# Refining a minibinder against an archaeal NEW3 domain protein

The target was an alpha-galactosidase NEW3 domain-containing protein from a Euryarchaeota archaeon, possibly a single domain of it, and the binder was an 89-residue minibinder.

Target sequence: MIRISTMFIPYKLVLSEKRPVALEISIKNTGAESRLTSILVEVPYELSLNAGGYVRRKEQRLGTLKPGETKKITFYIFPKPTTGPGDYEIVITAMEHLDDYTYVAGETTKTVTLKVV

Starting binder sequence: GGSGSSGNYSPEQRAELRALEREFMRFERRVAREYQQILRRYQQRVAQNGNDDANFQQKERDLDRFDRKYRREWDQLWDRFDAVRSRKP

Predicted complex (target, then binder):
């Protein structure tokens, strides 16, 4: 079982600053067995996960998480020149794998909201 | 006028922003096509050689090179939006 915790740093994206916000994600294995783990982060089309503006889905491979182990990963969420103010949903999926990253044995999903001004 | 829109842009500024948005959309479509080509090449390598760290890292290097290829055009487009938005109505 995977627990997902999140924090935006800073808490909102200020368009006039043209800077990304950091999405800090903590992934904890709350189960009794080690699990090969990856994360998929998805943003709506008004945002991106890279400075170039073309990545809307990004995978991060975490390797094996032992029981009780927590790993922290940071993604950066960037505005585009066309981004307007509003609330945007970010979807985070933690995937558990058995042998390699091709087979997904379990998923945990969390949706969080980024305020943009 | 009075509305609650997010900015007080003149009609001229709004027209310029719409034109820039169309230009940006054309740029995005072009970049998206090339990005998909990089992903297809990665998927072919995975099918041939497996989904290992070497293939994953090669994809990341290809994406870094791809980002640098279009960086100047992206920055120029962004600067043009800023120039229109920063003018006084």
């Amino acid at each position: 079982m995977i627990r997902i915790s999140t924090m935006f740093i800073p808490y909102k994206l200020v368009l006039s600053e043209k800077r990304p916000v950091a999405l800090e994600i903590s992934i904890k294995n709350t189960g009794a067995e080690s699990r090969l783990t990856s994360i998929l982060v998805e943003v709506p089309y008004e945002l991106s996960l890279n400075a170039g503006g073309y990545v809307r889905r990004k995978e991060q491979r975490l390797g094996t998480l032992k029981p009780g182990e927590t790993k922290k990963i940071t993604f950066y969420i960037f505005p585009k020149p066309t981004t307007g103010p509003g609330d945007y949903e970010i979807v985070i999926t933690a995937m558990e794998h058995l042998d390699d990253y091709t087979y997904v044995a379990g998923e945990t999903t969390k949706t969080v909201t980024l305020k943009v001004v | 006028g009075g509305s609650g829109s997010s900015g007080n842009y003149s009609p001229e500024q709004r027209a310029e922003l719409r034109a820039l948005e169309r230009e940006f959309m054309r740029f995005e479509r072009r970049v998206a096509r090339e990005y998909q080509q990089i992903l297809r090449r990665y998927q072919q390598r995975v099918a041939q050689n497996g989904n290992d760290d070497a293939n994953f890292q090669q994809k990341e290097r290809d994406l870094d090179r791809f980002d640098r290829k279009y960086r100047r055009e992206w920055d120029q487009l962004w600067d043009r939006f800023d120039a229109v938005r920063s003018r006084k109505p």

The binder laid two helices across a site made mostly of loops. One target loop presented Gly52, Gly53 and Tyr54. Another ran from Pro79 through Lys80 and Pro81 to Thr82, with Lys18 nearby, and a strand supplied Arg61.

All structures and binding changes described here came from computer predictions, and none was measured. Each variant made one swap in the template, meaning the best design up to that point.

## Contacts with target Tyr54 and Arg61

Within the binder's first helix, the Tyr35→Lys swap decreased predicted affinity for the target. Tyr35 had rested against target Tyr54, whereas the lysine variant could not be placed reliably. A flexible, charged chain was probably a poor substitute for an aromatic ring at this spot.

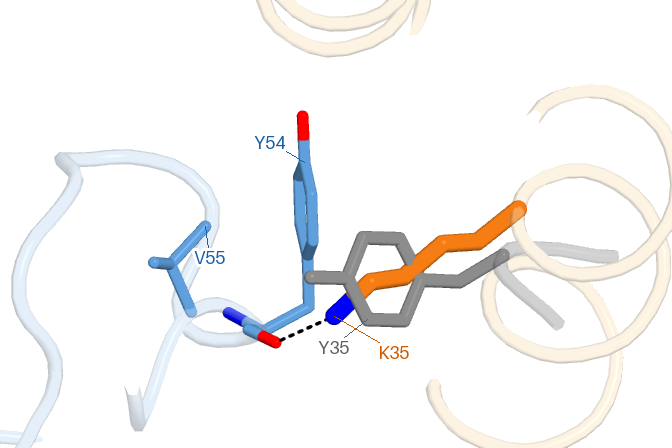
Tyr35→Lys is shown with the old side chain in gray, the new one in orange, and target Tyr54 and Val55 in blue. Here and below, any dashes link polar atoms that lie close in one sampled model; a bond that most other predictions lack is treated as absent in the text.

The sequence containing Asn51→Gln, in a binder loop, was predicted to bind more loosely. Asn51 had formed a hydrogen bond with target Arg61, and the variant's pose was uncertain. Glutamine carries the same amide one carbon farther out, so the extra reach may have spoiled the geometry.

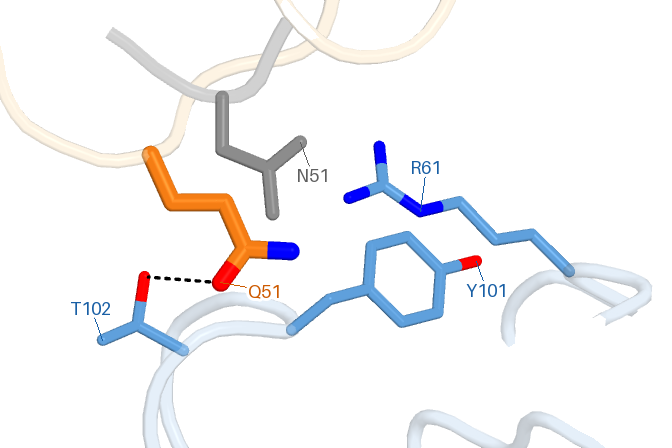
Asn51→Gln is shown beside target Arg61, Tyr101 and Thr102.

## Along the target's proline and glycine loops

Relative to the template, Trp78→Lys in the second helix seemed to disfavor complex formation in the model. The tryptophan had spread across target Lys18, Pro79, Lys80 and Pro81, and no dependable arrangement emerged without it. Losing that broad ring was a likely cause, perhaps compounded by bringing a positive charge near two target lysines.

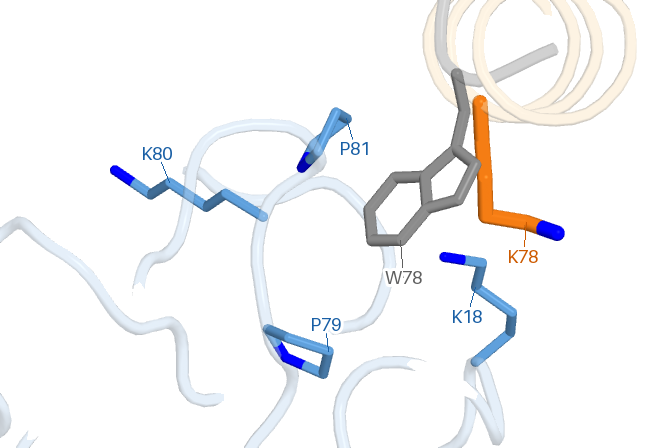
Trp78→Lys is shown with target Lys18, Pro79, Lys80 and Pro81.

With Glu28→Trp in the first helix, predicted binding weakened sharply. Glu28 had made a salt bridge with target Lys80, which a neutral tryptophan cannot do. The new contacts could not be established, but lost charge pairing and added bulk were both plausible causes.

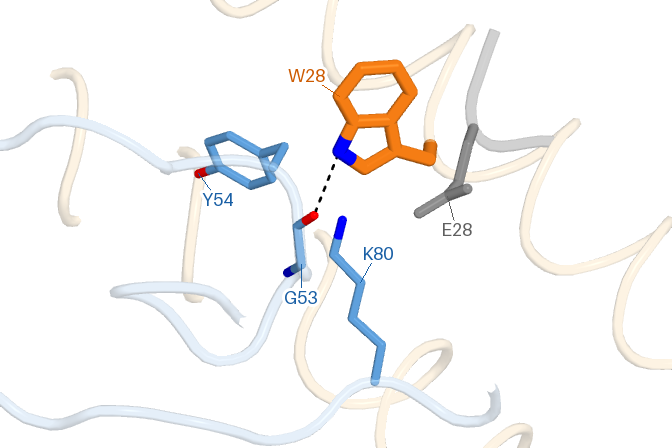
Glu28→Trp appears next to target Gly53, Tyr54 and Lys80.

Computed affinity for Asp67→Tyr, in the second helix, was compromised. The aspartate had hydrogen-bonded to the backbone of target Gly52 while touching target Tyr54. Glycine leaves its backbone accessible to short polar groups, and a large ring may not have fitted there, although the variant's structure was too uncertain to tell.

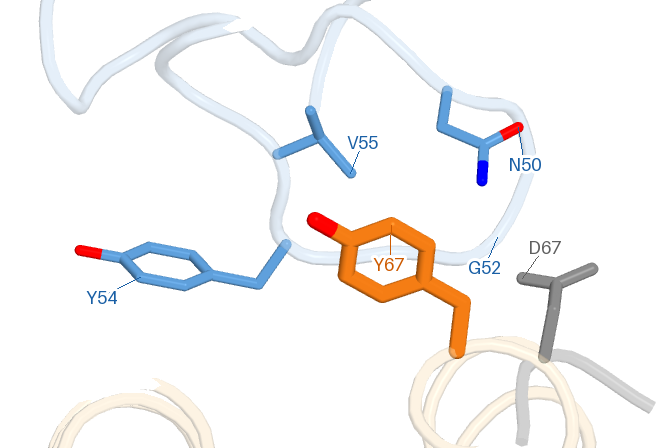
Asp67→Tyr is drawn among target Asn50, Gly52, Tyr54 and Val55.

Near the end of the second helix, the Arg85→Ala swap greatly decreased predicted affinity. Arg85 had donated a hydrogen bond to the backbone of target Pro81, and the alanine variant found no convincing pose. Alanine has neither the length nor the side-chain donor for that bond, which may explain the loss.

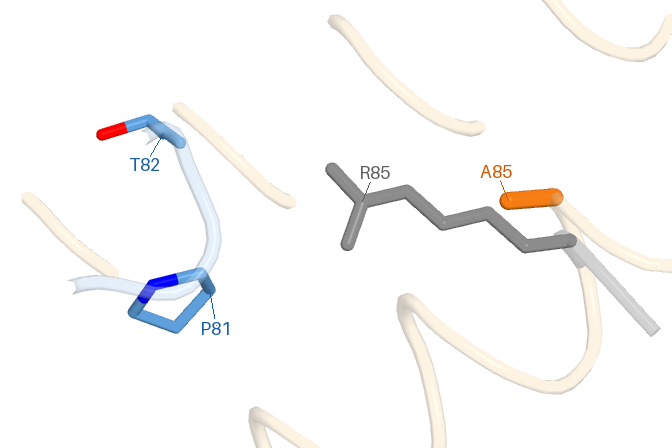
Arg85→Ala is shown with target Pro81 and Thr82.

The sequence containing Trp78→Val bound more loosely in the model. The tryptophan's contacts with target Lys18 and the proline loop again gave way to an unresolved interface. Because uncharged valine fell short as lysine had, the shared problem was probably the missing ring surface.

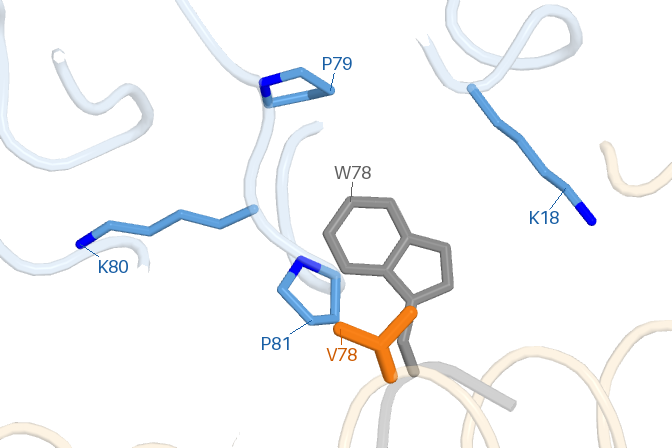
Trp78→Val appears against target Lys18, Pro79, Lys80 and Pro81.

Relative to the template, Phe81→Val in the second helix was predicted to strongly disfavor complex formation. The binder's phenylalanine had lain against target Pro81 and Thr82, while the valine variant had no trustworthy placement. Aromatic faces pair well with proline rings, and valine may have been unable to supply a similar surface.

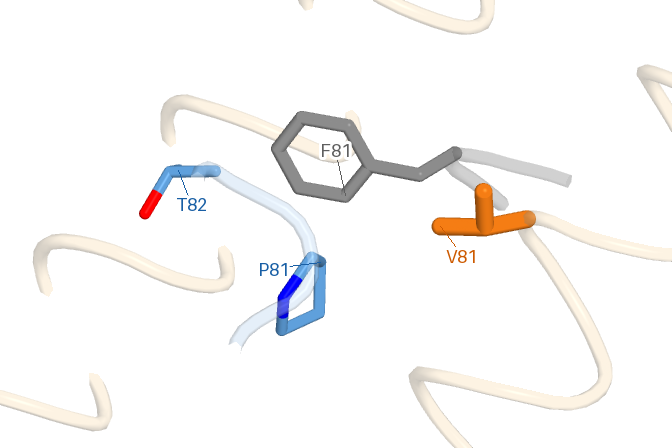
Phe81→Val is shown facing target Pro81 and Thr82.

With Phe81→Ile, modelled binding also weakened greatly. What replaced the ring's contacts with target Pro81 and Thr82 was again unclear. An extra carbon over valine brought no rescue, suggesting that the position needed a flat ring, or tolerated branching next to the helix backbone poorly. The starting design remained the template.

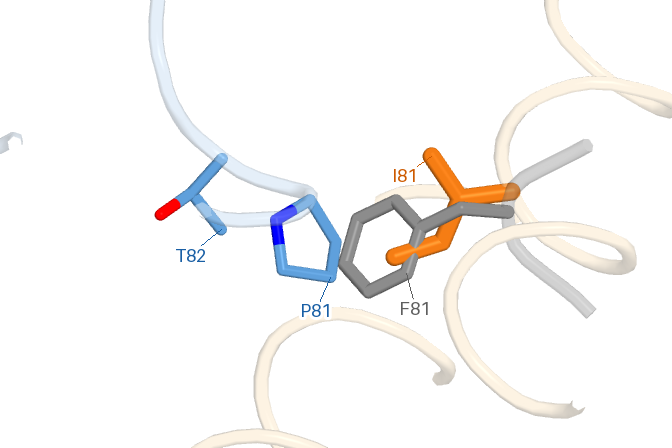
Phe81→Ile is drawn beside target Pro81 and Thr82.

## Around target Gly53, Tyr54 and Lys80

Predicted affinity for Leu63→Ile, in the second helix, was improved. Both residues hydrogen-bonded to target Tyr54 through their own backbone, but in the variant, binder Asp67 gained a hydrogen bond to that tyrosine too. The altered branching may have settled the helix against Tyr54, helping a neighbor one turn away. This variant became the template.

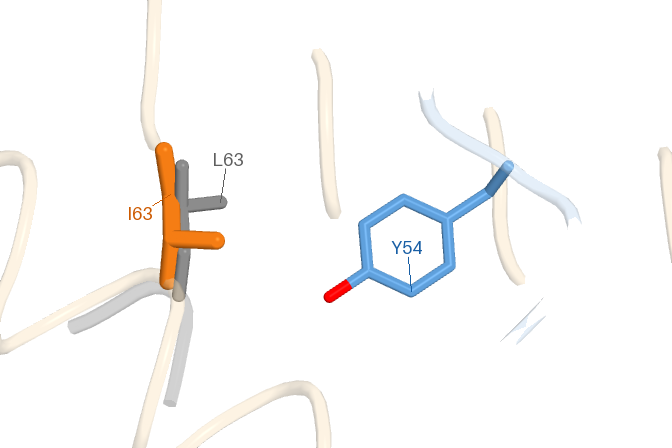
Leu63→Ile is shown with target Tyr54.

Within the same helix, the Trp74→Tyr swap greatly increased computed affinity. Tryptophan had touched target Gly52, Gly53, Lys80 and Pro81, and tyrosine kept these contacts except the one with Lys80. The contacts alone did not explain the gain, though a smaller aromatic ring may have sat more comfortably between the two loops. Tyr74 joined Ile63 in the template.

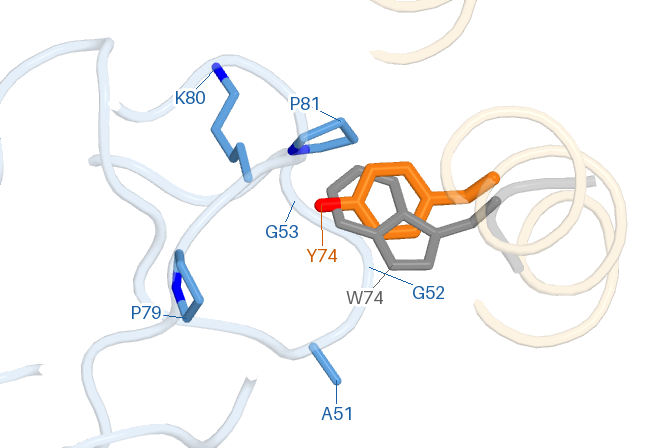
Trp74→Tyr appears with target Ala51 to Gly53 and Pro79 to Pro81.

The sequence containing Glu28→Asp was predicted to bind with about the same tightness. The shorter acid preserved the salt bridge to target Lys80. Set beside the tryptophan variant, this suggested that negative charge mattered more than exact reach, perhaps because lysine can flex to meet its partner. The template kept Glu28.

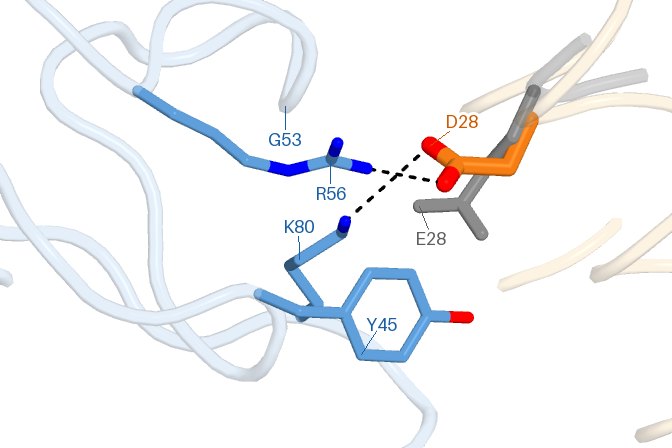
Glu28→Asp is drawn with target Tyr45, Gly53, Arg56 and Lys80.

## The rim of the site and the Tyr54 patch

Relative to the template, Ser3→Tyr in the binder's N-terminal loop seemed to leave modelled complex formation unaffected. Serine had made no lasting contact, whereas tyrosine leaned on target Leu15 and Lys18. The cost of ordering a flexible tail may have offset the new packing, and the swap was not kept.

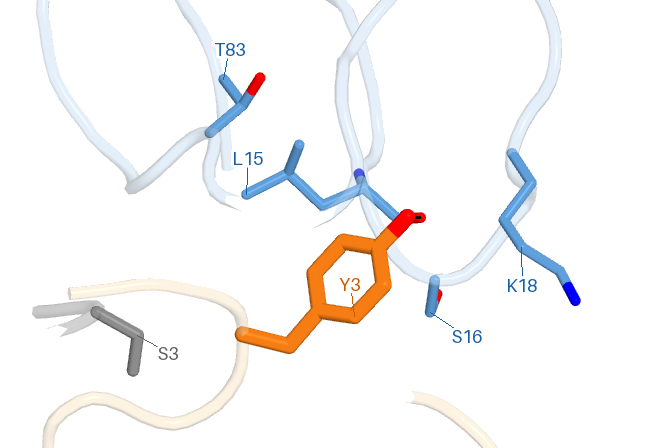
Ser3→Tyr is shown near target Leu15, Ser16, Lys18 and Thr83, with the old binder laid onto the new pose.

With Asp52→Val, at the start of the second helix, predicted binding held steady. Neither residue engaged the target consistently, which probably explains why trading a charge for a hydrophobic group mattered so little. The template was left as it was.

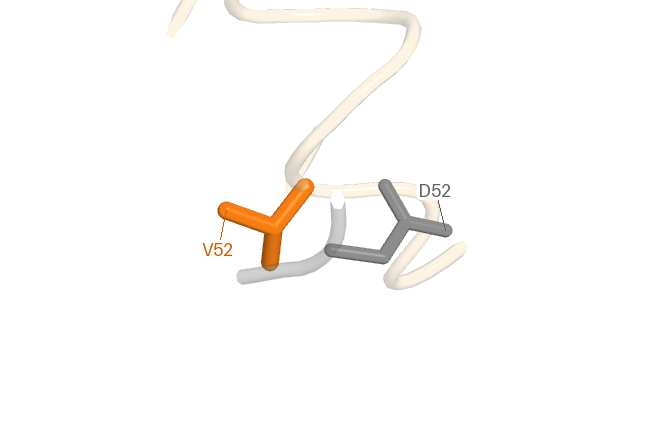
Asp52→Val is shown with no target residue close enough to draw.

Computed affinity for Phe66→Leu, in the second helix, was improved. Leucine sat against target Tyr54 as phenylalanine had, and the backbone of binder Ile63 added to its hydrogen bonding with that tyrosine. A smaller hydrophobic side chain may have let Tyr54 settle more favorably against the helix. Leu66 was carried forward.

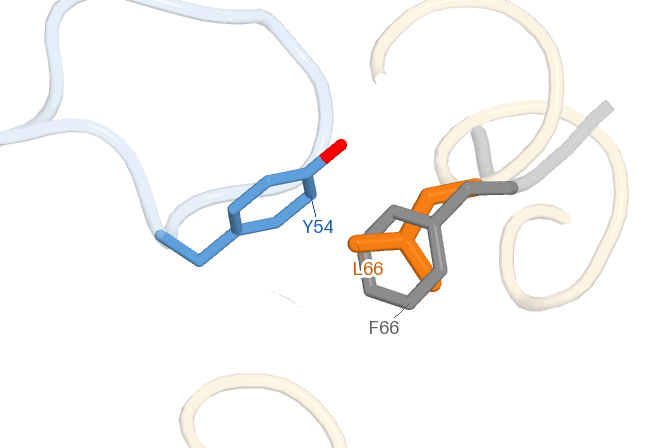
Phe66→Leu appears beside target Tyr54.

Within the first helix, the Glu21→Arg swap did not appreciably alter predicted affinity. Glutamate had only grazed target Thr82, while arginine lay against it. The fuller contact apparently added little, and the template kept Glu21.

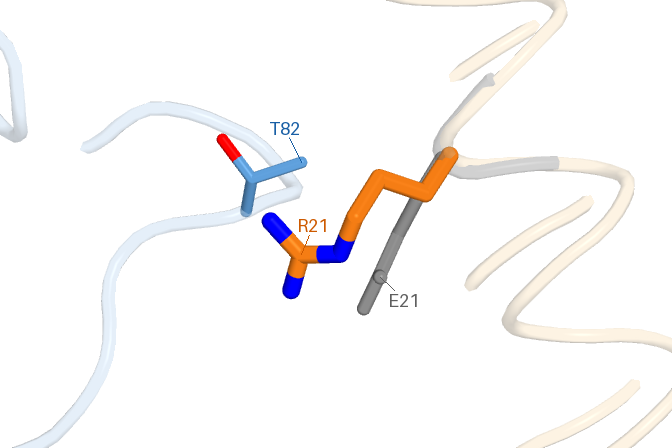
Glu21→Arg is shown with target Thr82.

## The whole interface

The best design combined Leu63→Ile, Phe66→Leu and Trp74→Tyr, all in the second helix. It was predicted to bind far better than the starting design, and its interface was modelled with confidence.

Final binder sequence: GGSGSSGNYSPEQRAELRALEREFMRFERRVAREYQQILRRYQQRVAQNGNDDANFQQKERDIDRLDRKYRREYDQLWDRFDAVRSRKP

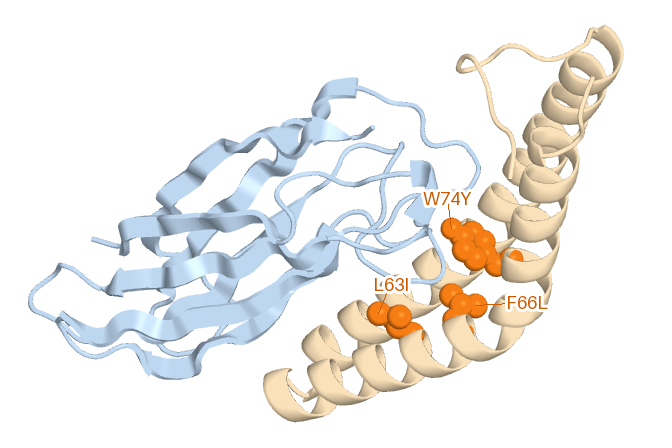
The final complex is shown with the target in pale blue, the binder in pale orange, and the side chains that differ from the start as orange spheres.

At the target's proline loop, the predictions favored aromatic surfaces backed by polar contacts. On the binder, that meant tryptophan at 78, phenylalanine at 81, and tyrosine over tryptophan at 74, where the ring also met the glycine loop. They also favored arginine at 85, reaching the backbone of target Pro81, and either acid at 28, pairing with target Lys80. Binder Phe24 touched the same loop and binder Asp82 paired with target Lys18, though neither was varied.

Around target Tyr54, the predictions favored a binder with tyrosine at 35, the aliphatic Ile63 and Leu66, and aspartate over tyrosine at 67. Target Arg61 was held in the final design by binder Tyr42, Asp53 and Phe56, all untested. Asparagine was preferred to glutamine at binder position 51, although its hydrogen bond was not among the final contacts.

The changes to avoid, by these predictions, were replacing the binder's rings at 35, 78 or 81 with the lysine or branched aliphatic residues tried there, putting bulky aromatics in place of the acids at 28 and 67, and trimming Arg85 to alanine. New contacts at the rim made little computed difference, and the gains came from modest changes of shape at positions already touching the target.